The surface this binder covers is made mostly of loops, with two strands and some helix alongside. It belongs to a transposon protein from Burkholderiales, possibly a single domain of it, and the binder is a helical miniprotein of 76 residues.

Target sequence: MHPLFTDAEHTALQANGQQSRQCHNFDPMPVVKLFTPDANGTWLLSEIDPDDPDRAYGLCDVGIGMPELGWVSLQELAEVRGPMRMPIARDMHFRARKTLNAYARDARLAGGIVM

Starting binder: MEELKKEARKINLEIVELYKKGEMTEEKKEEFIKRFKEVLKKIKEIQGGYLDKLISEEGLIKRLFRQAEKIAEEEQ

Computed backbone of the complex, before any changes:
């Protein structure tokens, strides 16, 4: 059982990772939104690396308003605790409305991830 | 905290403008780095050291200039 997201989300992230290997212009919708309840971090994840199940790809803002696309360690995310010792949580109400790159472009323009 | 995020964004946008004009120098980079480190210091005082487990200060500085240079290239 993965601590960060549901089995369905995990399966979707894996499927996107496989398709990304086959399609060089693949730009999926993000699957899951993670956030720090006691800080300002936000992650929109779209893929898991088929060669390394600990590596996920997404739009990442560690809490300073500088969102960037990149790879993150799922184990490291699961170990993060904010200043009030709260773990990273999943946004149960998240529904992607645009592709990951569209979120990234809007975030650069806004100086933060915009939902 | 929102003022600190706005200052970080202001620094980023100022760097973008210098890259667009072709006016970035090593002296200006050093000035931006000092200014950005002051912002990070204040952010760490509010949020504690959990950021250090995610990304180093050196990594954040590299990201600051890399993002600005990319934005400048995309807007030309």
């Amino acid at each position: 059982m993965h601590p960060l997201f549901t089995d369905a989300e995990h399966t979707a992230l894996q499927a996107n990772g496989q398709q990304s290997r086959q399609c060089h212009n693949f730009d999926p919708m993000p699957v899951v939104k993670l956030f720090t309840p006691d800080a300002n971090g936000t992650w929109l994840l779209s893929e898991i690396d088929p060669d390394d199940p600990d590596r996920a790809y997404g739009l990442c803002d560690v809490g300073i308003g500088m969102p960037e696309l990149g790879w993150v360690s799922l184990q490291e995310l699961a170990e993060v605790r904010g200043p009030m010792r709260m773990p990273i949580a999943r946004d149960m109400h998240f529904r992607a409305r645009k592709t990951l790159n569209a979120y990234a472009r809007d975030a650069r323009l806004a100086g933060g991830i915009v939902m | 905290m929102e003022e600190l995020k706005k200052e970080a964004r202001k620094i980023n946008l100022e760097i973008v403008e210098l890259y667009k004009k072709g006016e970035m120098t090593e002296e200006k980079k050093e000035e931006f780095i000092k200014r950005f480190k002051e912002v990070l210091k204040k952010i760490k005082e509010i949020q504690g050291g959990y950021l250090d487990k995610l990304i180093s200060e050196e990594g954040l500085i590299k990201r600051l200039f890399r993002q600005a240079e990319k934005i400048a290239e995309e807007e030309q």

All the structures and binding effects here come from computation rather than measurement.

On the target, Val62, Ile64 and Met66 run along one loop and form a hydrophobic ridge. To one side lie Trp43, Ala39 and Val80, covered by the binder's third helix. To the other lie Glu68 and a helix carrying Arg108, both met by the binder's fourth helix. The first and second helices add contacts near the target's Gly111 and along the ridge. Each step is judged against the reference, meaning the best design so far, which is initially the starting binder.

The first step makes Q47M and Y50K, and the binder is now predicted to bind the target less readily. In the reference, Gln47 at the end of the second helix only grazes the target. Tyr50, on the third helix, rests on the target's Ala39 and Val80 and hydrogen bonds to the backbone of Val62. The variant has no reliable pose, so its contacts cannot be read. Putting a charge where an aromatic ring covered nonpolar side chains is the likelier cost, though the two substitutions are not separated.

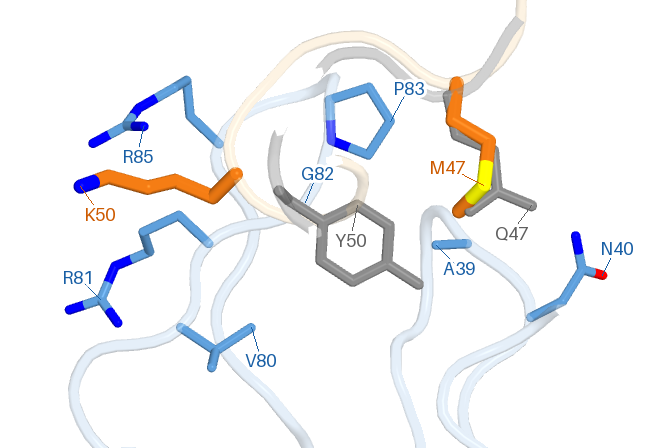
Y50K and Q47M laid onto the reference pose near the target's Ala39, Asn40, Val80 and Pro83, with old side chains in gray, new ones in orange and target residues in blue. Dashes in these pictures mark polar contacts in a single prediction; the discussion ignores those that don't recur across predictions.

E74S leaves the predicted binding about where it was. Glu74, on the fourth helix, forms a salt bridge with the target's Arg108, whereas the short serine makes no lasting contact. Elsewhere, the binder's Leu40 settles against the target's Ile64. The salt bridge seems to be worth little, as is common for ion pairs that must compete with water. The reference stays unchanged.

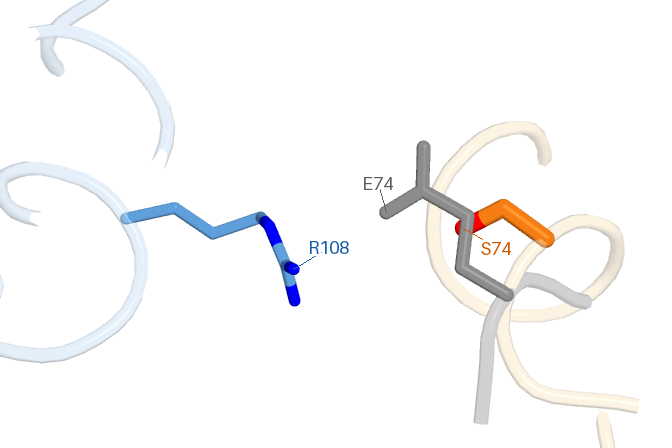
E74S beside the target's Arg108.

Next come L40I and R63A, and the prediction is enhanced binding. Leu40, on the second helix, only brushes the target's Ile64, and isoleucine makes no steady contact. Arg63, on the fourth helix, lies against the target's Met66 and Glu68 and forms a salt bridge with the latter, while alanine hardly reaches either.

The gains appear elsewhere. The binder's Arg9 hydrogen bonds to the backbone of Arg108, Ile55 meets Val62, and Gln67 moves its packing from Glu68 to Arg108. Removing a long side chain may let the helices seat better, but neither substitution can claim the credit alone. Both are carried forward in the new reference.

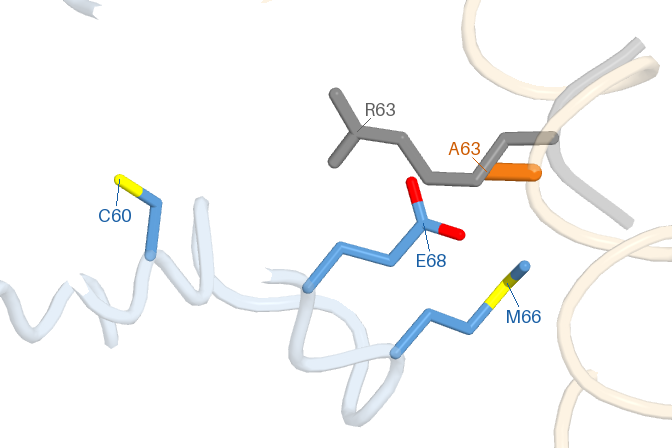
R63A with the target's Cys60, Met66 and Glu68.

Following R9A and L51D, the modelled complex is far less stable, with no dependable pose. In the reference, Arg9 reaches from the first helix to hydrogen bond with the backbone of the target's Arg108 and Leu109, and lies against Gly111. Leu51, on the third helix, packs on the ridge at Val62 and Ile64. Alanine cannot supply those hydrogen bonds, and aspartate would press a charge against hydrocarbon, so either could account for the loss.

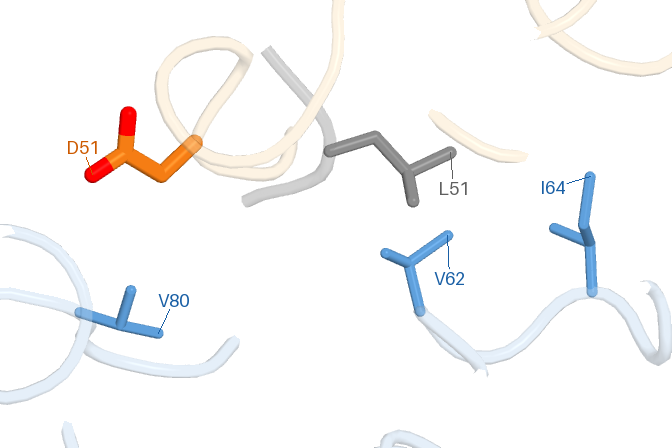
L51D laid onto the reference pose, with the target's Val62, Ile64 and Val80.

Compared with the reference, K5N with Y50L gives looser predicted binding. At position 5 on the first helix, asparagine touches the target's Ile64 just as lysine does. The visible change is at position 50, where tyrosine spans the target's Thr36, Ala39 and Val80 and bonds to the Val62 backbone, but leucine keeps only Val80. That points to the lost ring and hydroxyl, and suggests that hydrophobicity alone is not enough here.

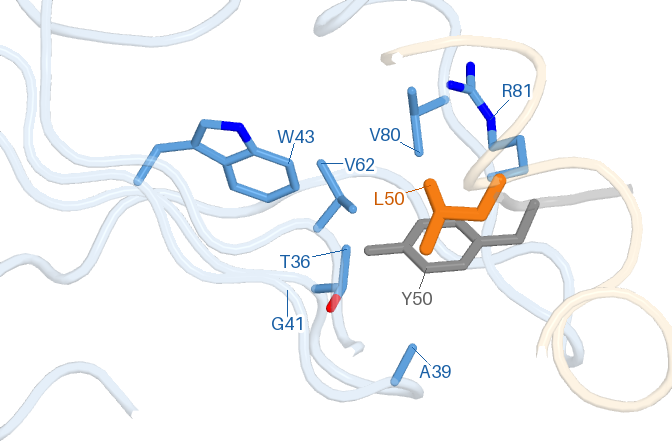
Y50L among the target's Thr36, Ala39, Val62 and Val80.

With Q67W and E74H, the binder is expected to engage the target less readily. Both positions face the target's Arg108 from the fourth helix, Gln67 packing against it and Glu74 pairing with its charge. No convincing pose emerges for the variant. Since serine at 74 is tolerated, suspicion falls on the bulky tryptophan, although histidine could carry a cost of its own.

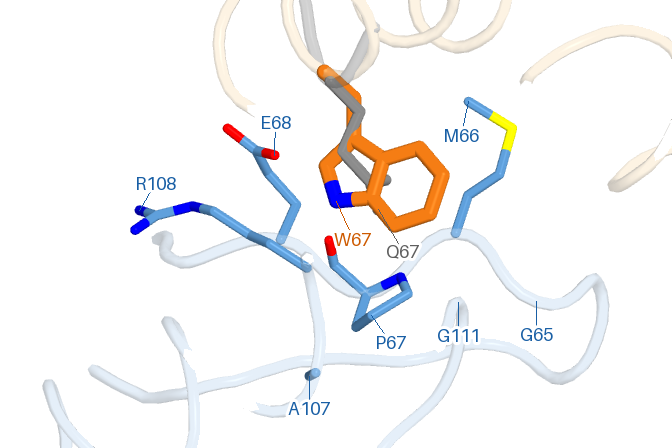
Q67W near the target's Met66, Pro67, Glu68 and Arg108.

E74Q makes the binder neither appreciably stronger nor weaker in the prediction. Glutamine exchanges the salt bridge for a hydrogen bond to the same target residue, Arg108, and also lies against Arg105. Taken with the serine result, this says that position 74 does not need a negative charge. The reference keeps its glutamate.

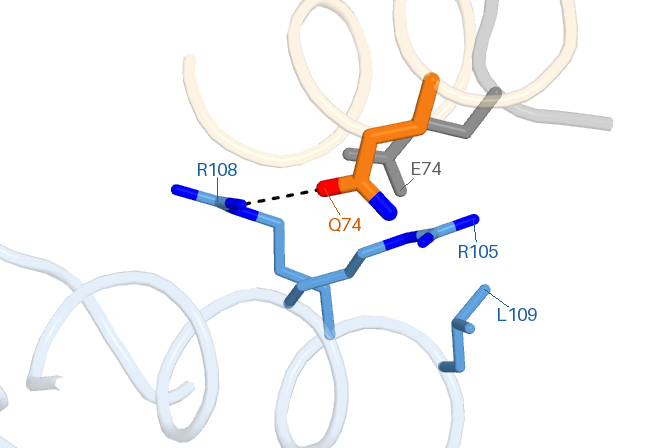
E74Q with the target's Arg105, Arg108 and Leu109.

For Y50F together with K70R, the computed call is reduced binding. Phenylalanine still covers the target's Ala39 and Val80 and adds Gly82, but it loses Thr36 and has no hydroxyl to offer the Val62 backbone. On the fourth helix, arginine at 70 gains a salt bridge to the target's Glu68 while remaining, like the lysine, against the similarly charged Arg108. The missing hydrogen bond is a plausible cause, though a larger cation beside Arg108 may also contribute.

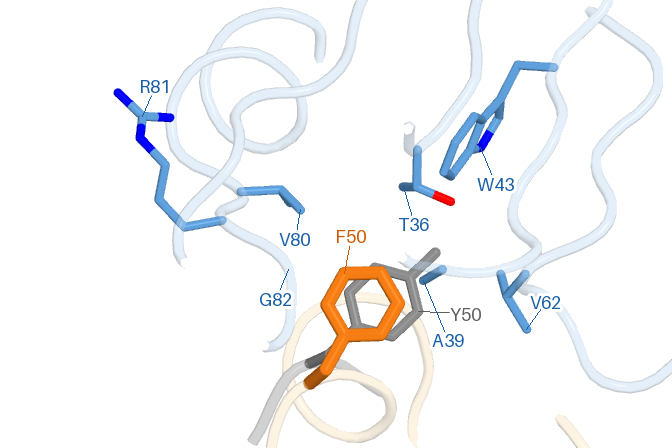
Y50F among the target's Thr36, Ala39, Val62, Val80 and Gly82.

After Q67Y and I71D, the complex is predicted to be much less stable. Gln67 and Ile71 sit one turn apart on the fourth helix, and both pack on the target's Arg108. Aspartate might look like a good partner for an arginine, but it removes a nonpolar surface, and tyrosine again puts a large ring at 67. With no trustworthy pose for the variant, both explanations remain inferences.

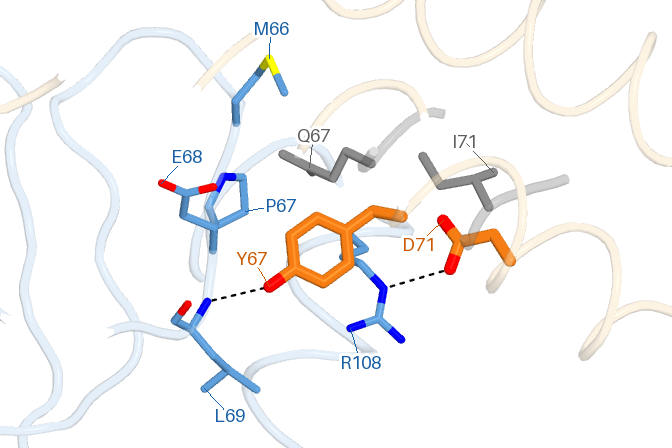
Q67Y and I71D near the target's Met66, Pro67, Glu68 and Arg108.

Set against the reference, L51M with L64S produces weaker computed binding, and the binder shifts on the target. Methionine at 51 leaves the target's Val62 and Ile64 for Trp43. On the fourth helix, Leu64 packs on the target's Met66, whereas serine hydrogen bonds to Arg108 instead.

In the shifted pose, the binder's Tyr50 loses both Val80 and its bond to Val62. Arg9 trades the backbone of Arg108 for that of Ala110, and Lys5 picks up Gly65. The new contacts apparently do not repay the loss of two leucines from the ridge.

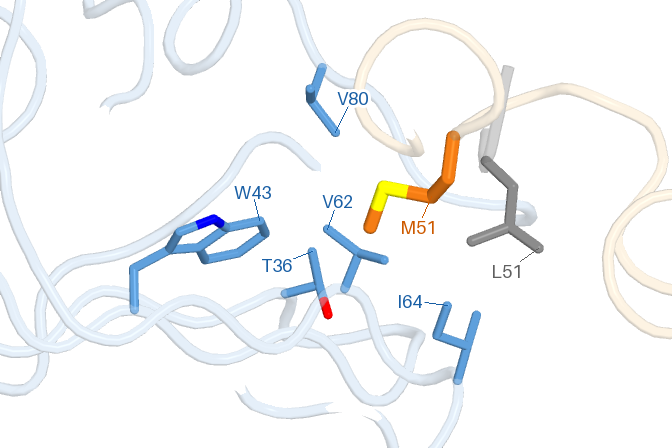
L51M with the target's Trp43, Val62, Ile64 and Val80.

Given L51H and E57A, the binder is predicted to bind far less readily, and it has no well-defined pose. Glu57, at the start of the fourth helix, has no steady contact with the target, while Leu51 sits directly on Val62 and Ile64. A polar imidazole on that nonpolar patch is the more likely problem, in keeping with the aspartate variant, although an effect of Ala57 on the binder itself is not excluded.

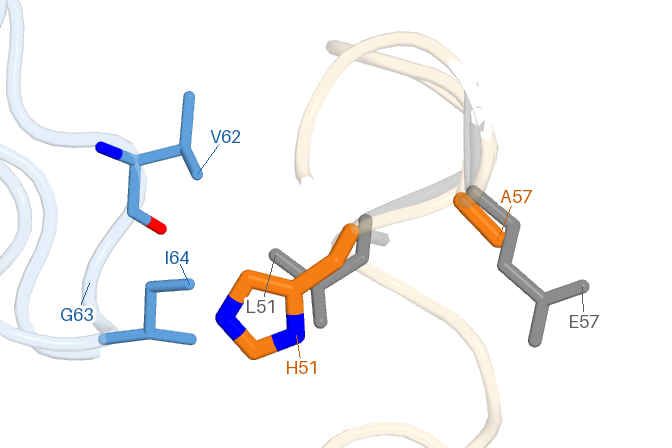
L51H and E57A, with the target's Val62, Gly63 and Ile64.

R9Q on its own renders the binder weaker in the prediction, so here the responsibility is clear. The arginine bonds to the backbone of the target's Arg108 and Leu109 at the end of their helix, where exposed carbonyls typically welcome a positive group. The variant cannot be placed with confidence, but glutamine is shorter and neutral, and presumably cannot do the same job.

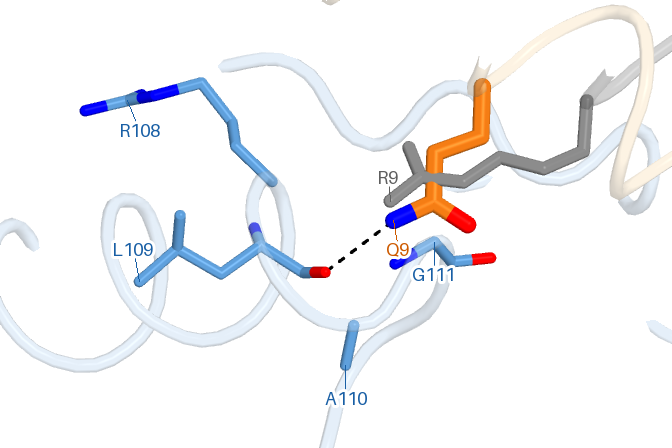
R9Q beside the target's Arg108, Leu109, Ala110 and Gly111.

Turning to Q67L with I71L, the calculation calls for enhanced binding. Both leucines keep the contact that their predecessors make with the target's Arg108. Leu67 additionally reaches Met66 and Leu71 reaches Leu109, while the binder's Tyr50 picks up Pro83. The pair seems to extend the hydrophobic contact from the ridge to the target helix, using the aliphatic part of Arg108 as a packing surface. Leucine may suit 67 by being nonpolar without the bulk of an aromatic ring. Both substitutions pass into the reference.

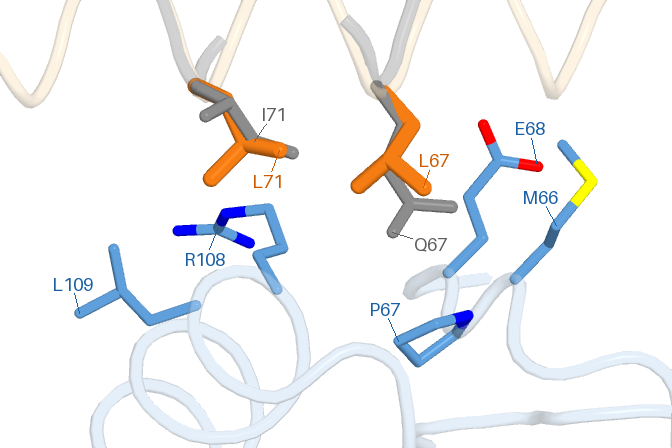
Q67L and I71L with the target's Met66, Arg108 and Leu109.

Following M24L and Q47L, the modelled complex is more stable. Position 24 lies in a binder loop and makes no steady target contact with either side chain. Gln47 grazes the target's Ala39, Asn40 and Pro83, leucine grazes only Pro83, and the binder's Leu60 loses its packing on Ile64. The contacts do not explain the gain. This variant becomes the reference.

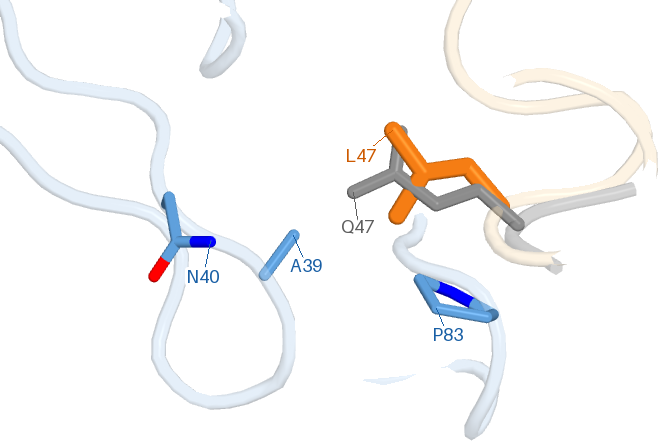
Q47L near the target's Ala39, Asn40 and Pro83.

A8L, compared with that reference, produces tighter predicted binding. Alanine at this position on the first helix makes no steady contact, but leucine reaches the target's Ile64. As the only substitution, it earns the credit, most likely by covering more of the hydrophobic ridge. It is carried forward.

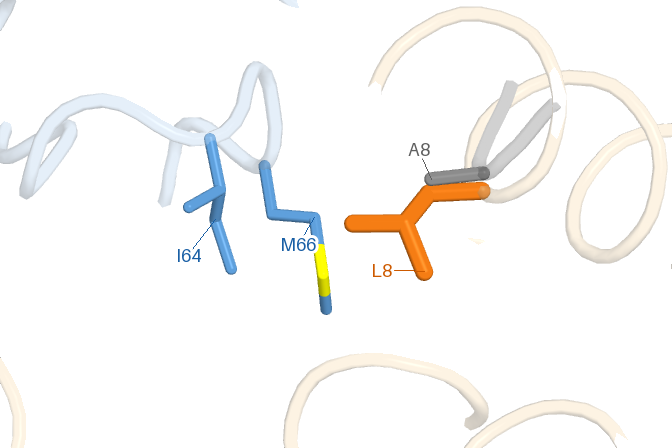
A8L with the target's Ile64 and Met66.

With Y50W and L54I, the binder is expected to bind the target much less readily. Tryptophan keeps the target's Thr36 and Ala39 and lies against Gly82 and Pro83, but gives up Val80 and Val62, including the backbone hydrogen bond. One turn along the third helix, isoleucine at 54 holds Val62 and Val80 but loses the leucine's contact with Trp43. The binder's Arg9 also comes off Gly111. Both side chains stay hydrophobic, so shape and the lost hydrogen bond are the probable causes.

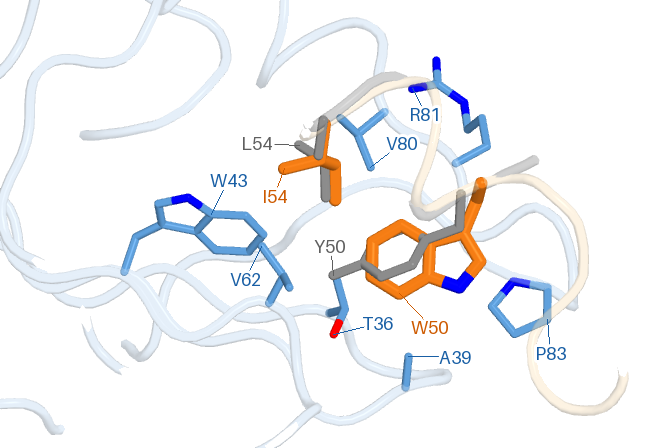
Y50W and L54I among the target's Thr36, Ala39, Trp43, Val62, Val80 and Pro83.

The best design overall therefore carries A8L, M24L, L40I, Q47L, R63A, Q67L and I71L. It is predicted to bind far better than the starting binder, with a confidently modelled interface.

Final binder: MEELKKELRKINLEIVELYKKGELTEEKKEEFIKRFKEVIKKIKEILGGYLDKLISEEGLIKALFRLAEKLAEEEQ

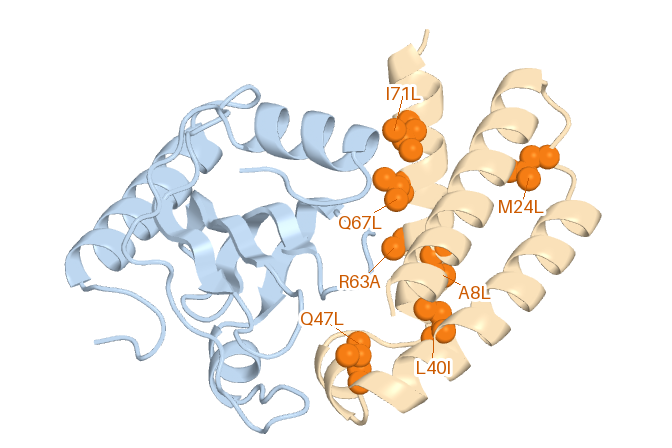
The whole final complex, with the target in pale blue, the binder in pale orange and the side chains that differ from the start as orange spheres.

Against this target, the predictions favor nonpolar cover for the ridge of Val62, Ile64 and Met66, supplied by the binder's Leu8, Phe36, Ile43, Leu51 and Leu64. Leu54 continues that cover onto the target's Trp43 and Val80, and Leu67 and Leu71 extend it to Arg108 and Leu109. They also favor two side chains that hydrogen bond to the target's backbone: arginine at binder position 9 and tyrosine at 50, where every replacement tried belongs to a weaker design.

Salt bridges appear to matter less, since binder position 74 accepts serine or glutamine and Arg63 is lost in a step that improves the prediction. The substitutions to avoid, with the caveat that most are seen only in pairs, are shorter neutral residues at 9, anything but tyrosine at 50, departures from leucine at 51, 54 and 64, large aromatics at 67, and an acid at 71.